# Editing a nanobody against an anti-sigma factor antagonist

How does a protein grip a surface where oily side chains lie among charged ones? Burying hydrocarbon is favorable, but stripping water from a charge is costly unless a partner takes its place. This is the problem posed by a largely helical site on our target, an anti-sigma factor antagonist from Oleidesulfovibrio. Every structure and every change in binding discussed here is computed rather than measured.

Target sequence: MTVWQSSISDNGALILEGEIDYSVAAQVRTALHRHIESSGGAVVLDMEKVSYIDSTGLALLIELRRKLQEQSREIRISAASVRVRQLFELTQIAPIFGLRKDRAD

Starting nanobody sequence: QVKLQESGGGLVQPGGSLRLSCASSVPLSHLNVVGWYRQAPGKQRELVAGILNPRFILYADSVKGRFTISRDDAKNTVFLQMNSLTTEDTAVYYCNALYISKKGLEQYWGQGTQVTVSS

Predicted complex (target, then binder):
């Protein structure tokens, strides 16, 4: 079983850490939905410490975005690990989540 | 090695329709994300539509409502139905597959099929 966790930053961002794959998908989904139910406005995710994400994890993010759009709320990824950035850049979905390119770019 | 082969491109008048097909050399269940990208002359390649599974489909805003992505797992084929075409849709359309593993990301591209919308 993969290891993952979540927490809330000082600025209210939802911090995700570890490996997000099909084996923890239900737990991650519950945490995401609980966060949006307990918060208002735009949702900010910090994924700097997400070491791995598979297509199930990606699907959860897309589902979350769709749900927030139904509530006229936006989602933004404020930071991402090298692995998450590569995935988002290769699929060209980074702009949909507001993920900016690295400074070195 | 995953091989992808597109077909169905061509010349069509504005308002017309085309259906693109992408045949995969492996079962689609072995791939994590499959989709369509396009590149018009002088522009960067952009996402058109992607499918992770039947419930999680993503469209570029410019094609939402006009294009439909689908897949036939028995035929190892992904489709892009393109309706209400405009000259802005003229581009080479590429099939893409992404395999995601802890070792890295593996991306596979087809050779592309030209779609030309011209009056």

The binder has three variable loops, CDR1, CDR2 and CDR3, on a supporting framework, and its numbering is sequential, without an antibody scheme. Each trial edits the parent sequence, meaning the best binder so far, and is compared with it.

1. Is binding gained or reduced with Gln107Tyr? Reduced, the prediction says. In the parent sequence, this CDR3 glutamine rests against the target's Leu90. An aromatic ring might seem a good neighbor for leucine, but the variant cannot be placed on the target with confidence. The ring may be too bulky or rigid here, and glutamine stays.

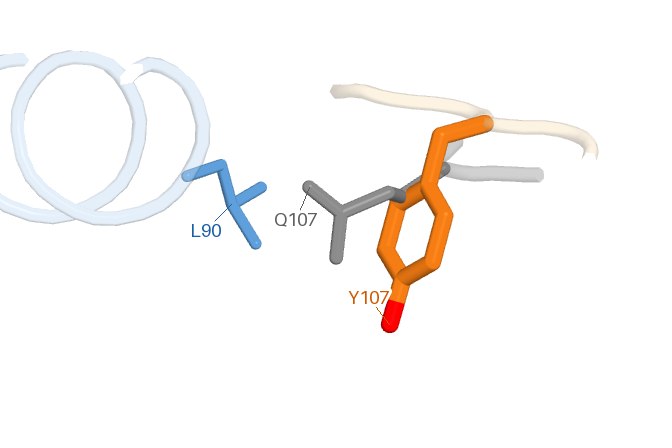
Gln107Tyr beside the target's Leu90, with the old side chain gray, the new one orange and the target blue. The close-ups each come from a single predicted structure, whose polar contacts are dashed; some don't hold up in repeat predictions, and the text doesn't count them.

2. Can you tell me whether binding gets worse or better with Leu58Lys/Leu98Val? Much worse, by prediction. The binder's Leu58, in CDR2, lies against the target's Ile93 and Ile96, while its Leu98, in CDR3, grazes the target's Leu87, Leu90 and Thr91. No reliable arrangement emerges for the variant. Putting a charge among isoleucines is a plausible cause, though the smaller valine may share the blame. Neither edit is kept.

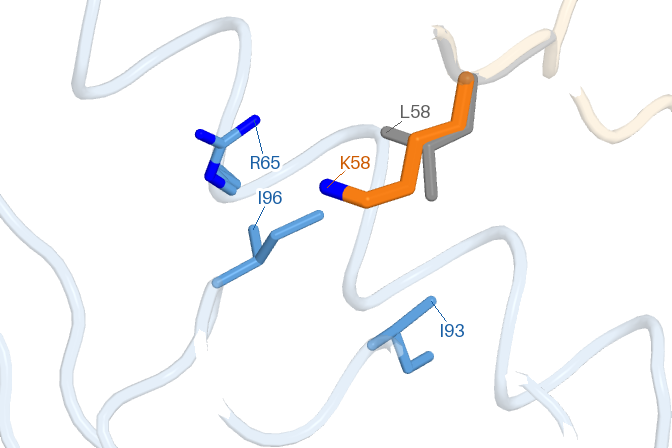
Leu58Lys, laid onto the parent sequence's pose, near the target's Arg65, Ile93 and Ile96.

3. What effect does Gln107Glu have on how well the binder recognizes the target? Predicted recognition suffers. Glutamate has nearly the shape of glutamine but would bring a negative charge beside the target's Leu90, and the binder's placement becomes uncertain. Since tyrosine also loses ground, a neutral side chain of moderate size seems to suit this position, and glutamine remains.

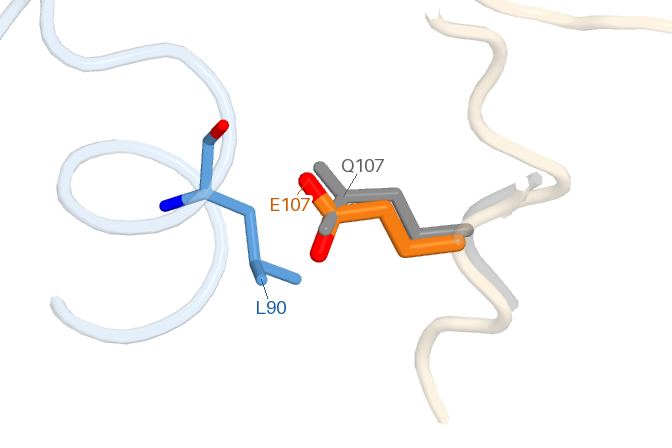
Gln107Glu beside the target's Leu90.

4. What would you expect Ile100Met/Leu105Pro to do to the strength of binding, if anything? It is predicted to weaken it greatly. Both positions are in CDR3: Ile100 meets the target's Tyr52, Asp54, Ser55 and Leu87, and Leu105 lies along the target's helix at Arg83, Gln86, Leu87 and Leu90. The variant gives no trustworthy complex and is dropped. Methionine is more flexible than isoleucine and proline restricts the backbone, so either could upset this packing.

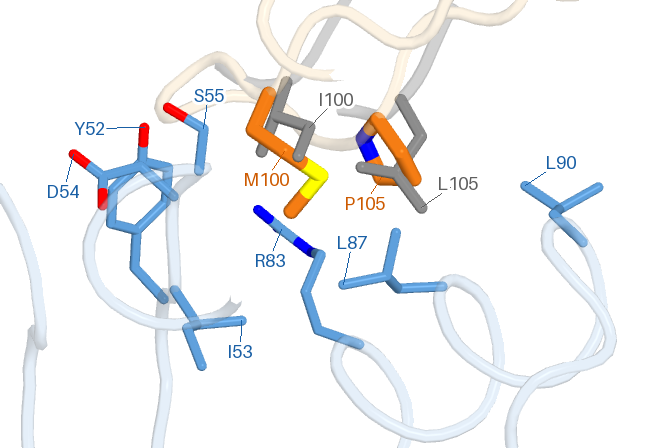
Ile100Met/Leu105Pro with target residues including Tyr52, Asp54, Arg83, Leu87 and Leu90.

5. If Leu98Phe were the only difference from the parent sequence, would binding remain the same? No, it is expected to decrease. The binder's Leu98 only brushes the target's Leu87, Leu90 and Thr91, which might suggest room to grow. Yet with phenylalanine the position of the binder is in doubt. Light contact need not mean there is space for a ring, and leucine is retained.

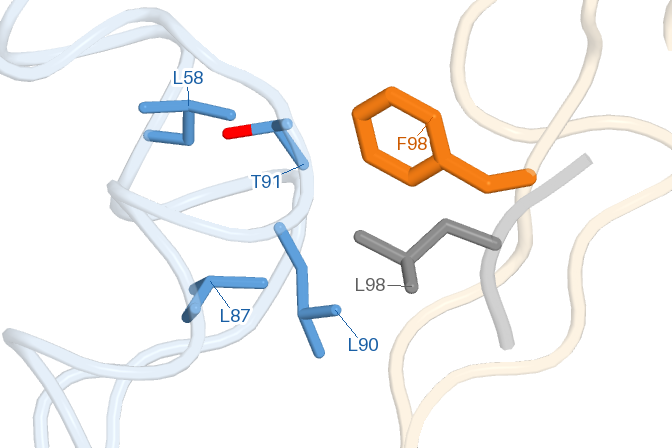
Leu98Phe near the target's Leu58, Leu87, Leu90 and Thr91.

6. Do we gain or lose binding with Leu52Phe/Leu105Ile? We gain, as modelled, and both edits enter the parent sequence. In CDR2, Leu52 contacts the target's Ser55, Leu58 and Ala59, whereas phenylalanine keeps the target's Leu58 and reaches its Ile62 and Thr91. The binder's Ile105 has the same partners as the leucine it replaces, and its Asn32 loses packing against the target's Ser55. The ring's reach across a mostly nonpolar patch is the likelier explanation, but neither edit is tested alone.

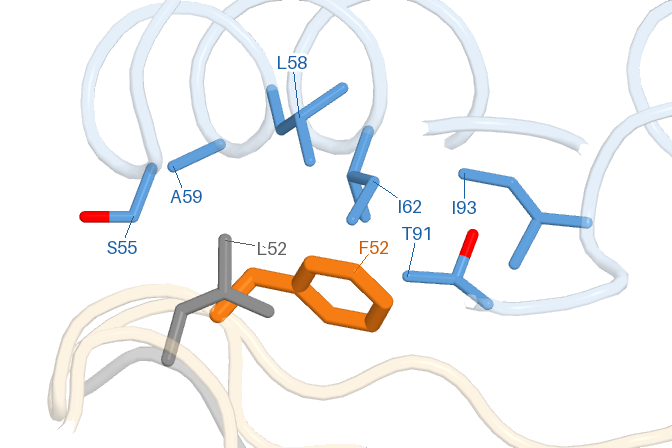
Leu52Phe among the target's Ser55, Leu58, Ala59, Ile62, Thr91 and Ile93.

7. Would you say binding gets worse or better with Ile100Gly? Far worse, according to the calculation. The binder's Ile100 now sits against the target's Asp54, Ser55 and Leu87. Glycine offers no side chain to fill that space and may also loosen CDR3, which could explain why no convincing bound arrangement appears. Isoleucine stays.

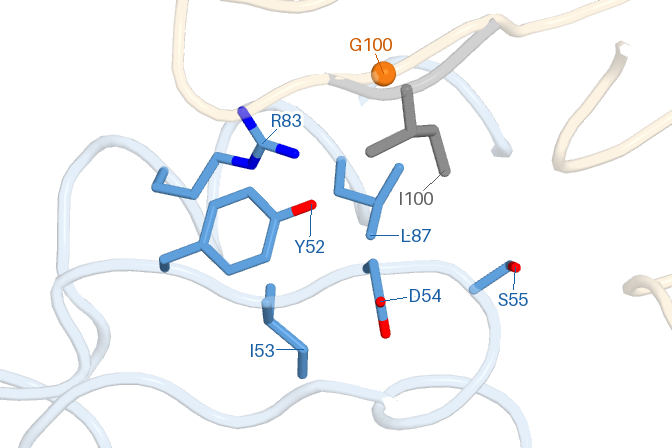
Ile100Gly with the target's Tyr52, Ile53, Asp54, Ser55, Arg83 and Leu87.

8. How does recognition respond to Phe52Arg/Leu98Val? It suffers badly in the prediction. The binder's Phe52 covers the target's Leu58, Ile62 and Thr91, and its Leu98 skims the target's Leu87 and Thr91. The variant has no dependable placement and is discarded. Burying arginine's charge on that patch is probably costly, but Leu98Val also appears in the large loss of trial 2, so we cannot clear it.

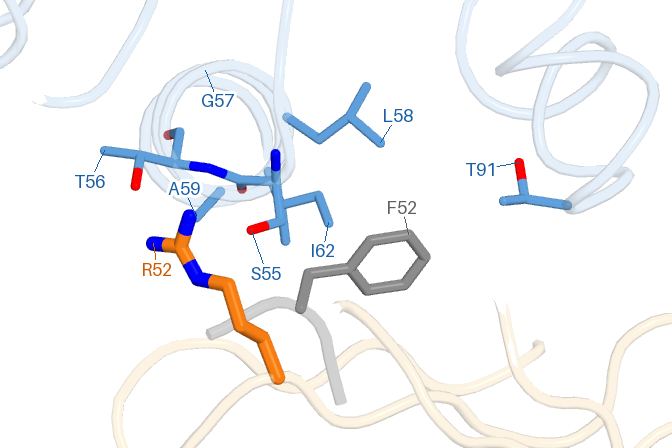
Phe52Arg, laid onto the parent sequence's pose, with target residues including Ser55, Leu58, Ile62 and Thr91.

9. What, if anything, should Asn53Ser do to binding strength? Probably nothing, as the prediction is about level. This CDR2 asparagine lightly touches the target's Thr56 and Ala59, and serine keeps only the touch on Ala59. Elsewhere, the binder's Leu58 loses its packing with the target's Ile93. Exchanging small polar groups here seems to matter little, and the parent sequence stands.

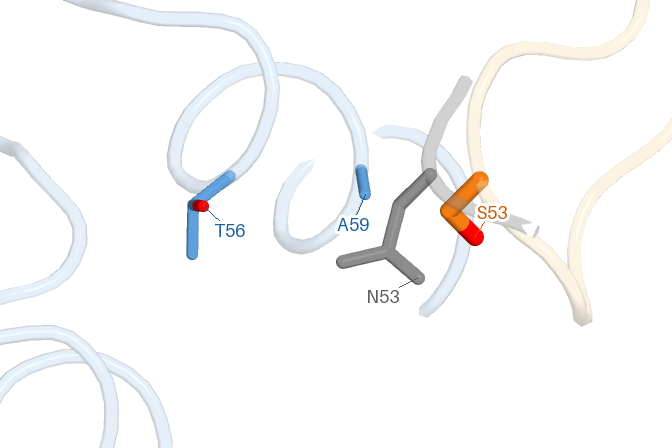
Asn53Ser beside the target's Thr56 and Ala59.

10. With Leu58Val/Ile100Val as the only changes, would binding hold steady? No, computed binding falls. The binder's Leu58 spans the target's Ile62, Ile93 and Ile96, but valine reaches only Ile62. Likewise, valine at position 100 keeps the target's Asp54 and gives up its Ser55 and Leu87. Both side chains appear too short, and a new backbone hydrogen bond between the binder's Asn32 and the target's Ser55 does not compensate. The pair is set aside.

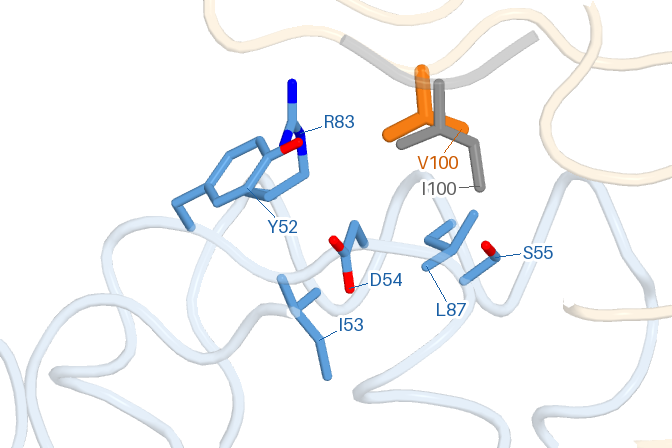
Ile100Val with target residues including Asp54, Ser55 and Leu87.

11. Is binding gained or reduced with Asn53Ala/Lys102Arg? Gained, by prediction, and both edits are carried forward. In CDR3, Lys102 forms a salt bridge with the target's Glu19 and leans on its Tyr52. Arginine preserves these contacts, and its broad charged group also bridges to the target's Asp21. The binder's Ala53 merely grazes the target's Ala59. The added salt bridge is an appealing explanation, although alanine may contribute.

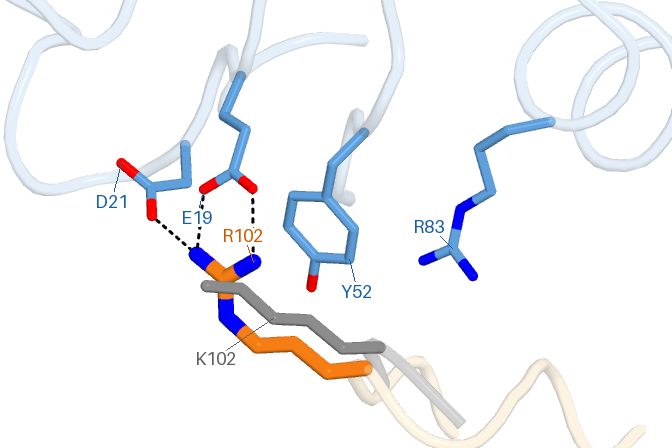
Lys102Arg with the target's Glu19, Asp21, Tyr52 and Arg83.

12. Can you tell whether Asn32Asp/Val33Ile/Leu58Ile makes binding worse or better? Better, in the model, and all three edits are adopted. In CDR1, Asp32 turns a faint contact with the target's Ser55 into packing and a hydrogen bond, while Ile33 extends a light touch on that serine to the target's Leu58, Leu87 and Thr91. The binder's Ile58 holds the target's Ile62 and Ile96 but releases Ile93. Meanwhile, the binder's Phe56 picks up the target's Ile62, and its Gln107 loses a hydrogen bond to the target's Leu90 backbone. No single edit can take the credit.

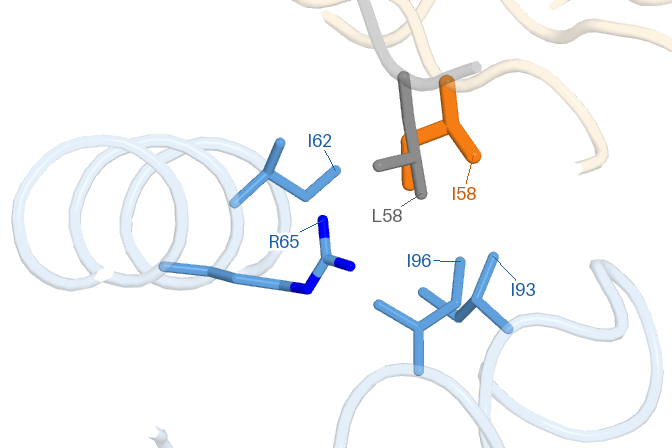
Leu58Ile near the target's Ile62, Arg65, Ile93 and Ile96.

13. What does Phe56Thr mean for recognition of the target? Predicted recognition improves, and threonine joins the parent sequence. This CDR2 phenylalanine lies against the target's Ala59, Ile62 and Glu63, and threonine retains all but the glutamate. The binder's Gln107 regains its hydrogen bond to the target's Leu90 backbone, while its Asp32 loses both bond and packing with the target's Ser55. Perhaps a small polar side chain suits this border by leaving the glutamate better hydrated.

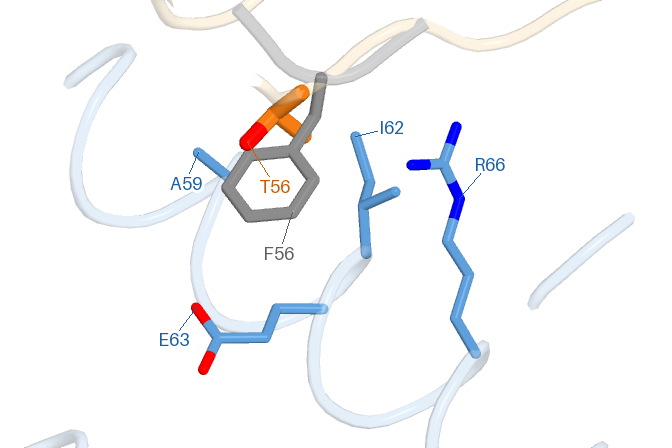
Phe56Thr beside the target's Ala59, Ile62, Glu63 and Arg66.

14. What would you expect from Ile57Leu/Ile100Val for the strength of binding? The calculation says it weakens, so neither edit is kept. At CDR2 position 57, both residues make a backbone hydrogen bond with the target's Arg66. The binder's Val100 again retains the target's Asp54 while losing Ser55 and Leu87. The echo of trial 10 points toward valine's shorter reach, though that edit is never tested by itself.

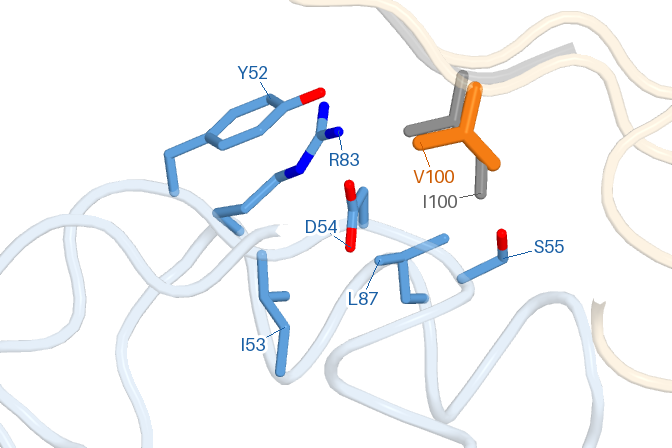
Ile100Val near the target's Tyr52, Ile53, Asp54, Ser55, Arg83 and Leu87.

15. If we changed only Phe52Asn, would binding remain the same? No, it is predicted to decrease. The ring's packing against the target's Leu58, Ile62, Thr91 and Ile93 gives way to a hydrogen bond with the target's Ser55 backbone. The binder's Ile33 and Ile100 also lose packing with the target's Ser55 and Leu87, respectively. A polar bond apparently cannot repay the lost nonpolar burial, and phenylalanine stays.

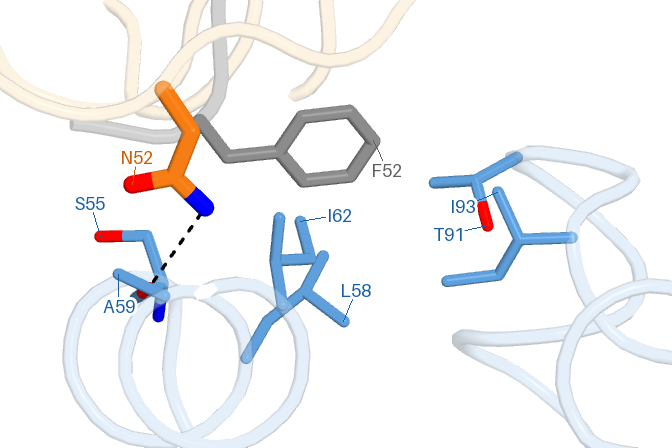
Phe52Asn among the target's Ser55, Leu58, Ala59, Ile62, Thr91 and Ile93.

16. Do we gain or lose binding with Pro54Gly? We gain, as computed, and the edit is kept. Neither residue at this CDR2 position makes a lasting contact with the target. The binder's Ala53 now settles against the target's Ser55, but its Arg55 approaches the like charge of the target's Arg29, and its Ser101 loses a backbone hydrogen bond with the target's Arg83. Glycine may let the loop relax, but these mixed contacts do not explain the gain.

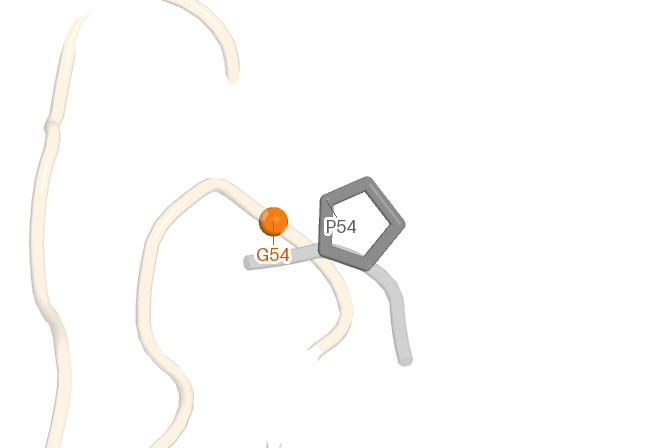
Pro54Gly, with no target residue close enough to be drawn.

The best design overall comes from trial 16 and is predicted to bind far better than the start, with a confidently modelled interface. It carries Asn32Asp/Val33Ile/Leu52Phe/Asn53Ala/Pro54Gly/Phe56Thr/Leu58Ile/Lys102Arg/Leu105Ile.

Final sequence: QVKLQESGGGLVQPGGSLRLSCASSVPLSHLDIVGWYRQAPGKQRELVAGIFAGRTIIYADSVKGRFTISRDDAKNTVFLQMNSLTTEDTAVYYCNALYISRKGIEQYWGQGTQVTVSS

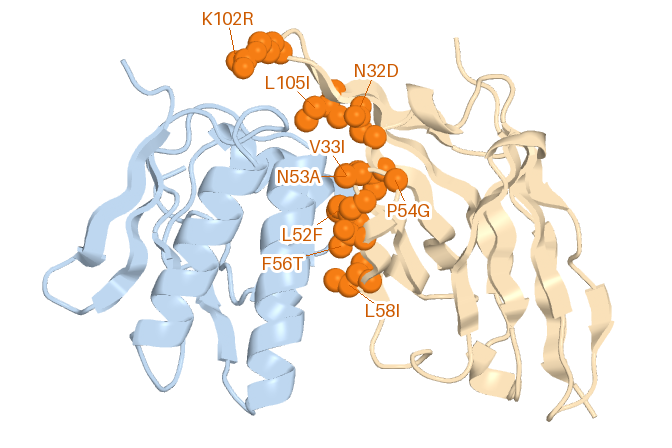
The whole final complex, with the target pale blue, the binder pale orange and side chains that differ from the start as orange spheres.

What, then, does this target want from a binder? The predictions favor a nonpolar center with sufficient reach: phenylalanine at binder position 52 over the target's Leu58, Ile62, Thr91 and Ile93, isoleucine at binder position 100 against the target's Asp54, Ser55 and Leu87, and isoleucine or leucine at binder positions 58 and 105.

Around that center, they favor the binder's Arg102 facing the target's Glu19 and Asp21, neutral glutamine at binder position 107, and the small Gly54 and Thr56 in CDR2. The framework's Tyr37 and Leu47 hydrogen-bond to the target's Thr91 and Gln92, respectively, in both the starting and final designs, though no trial tests them.

The predictions discourage glycine at binder position 100, asparagine at 52, phenylalanine at 98, and tyrosine or glutamate at 107. With less certainty, since these edits come in pairs, they also argue against positive charge at binder positions 52 and 58, valine at 58, 98 or 100, and methionine at 100 together with proline at 105.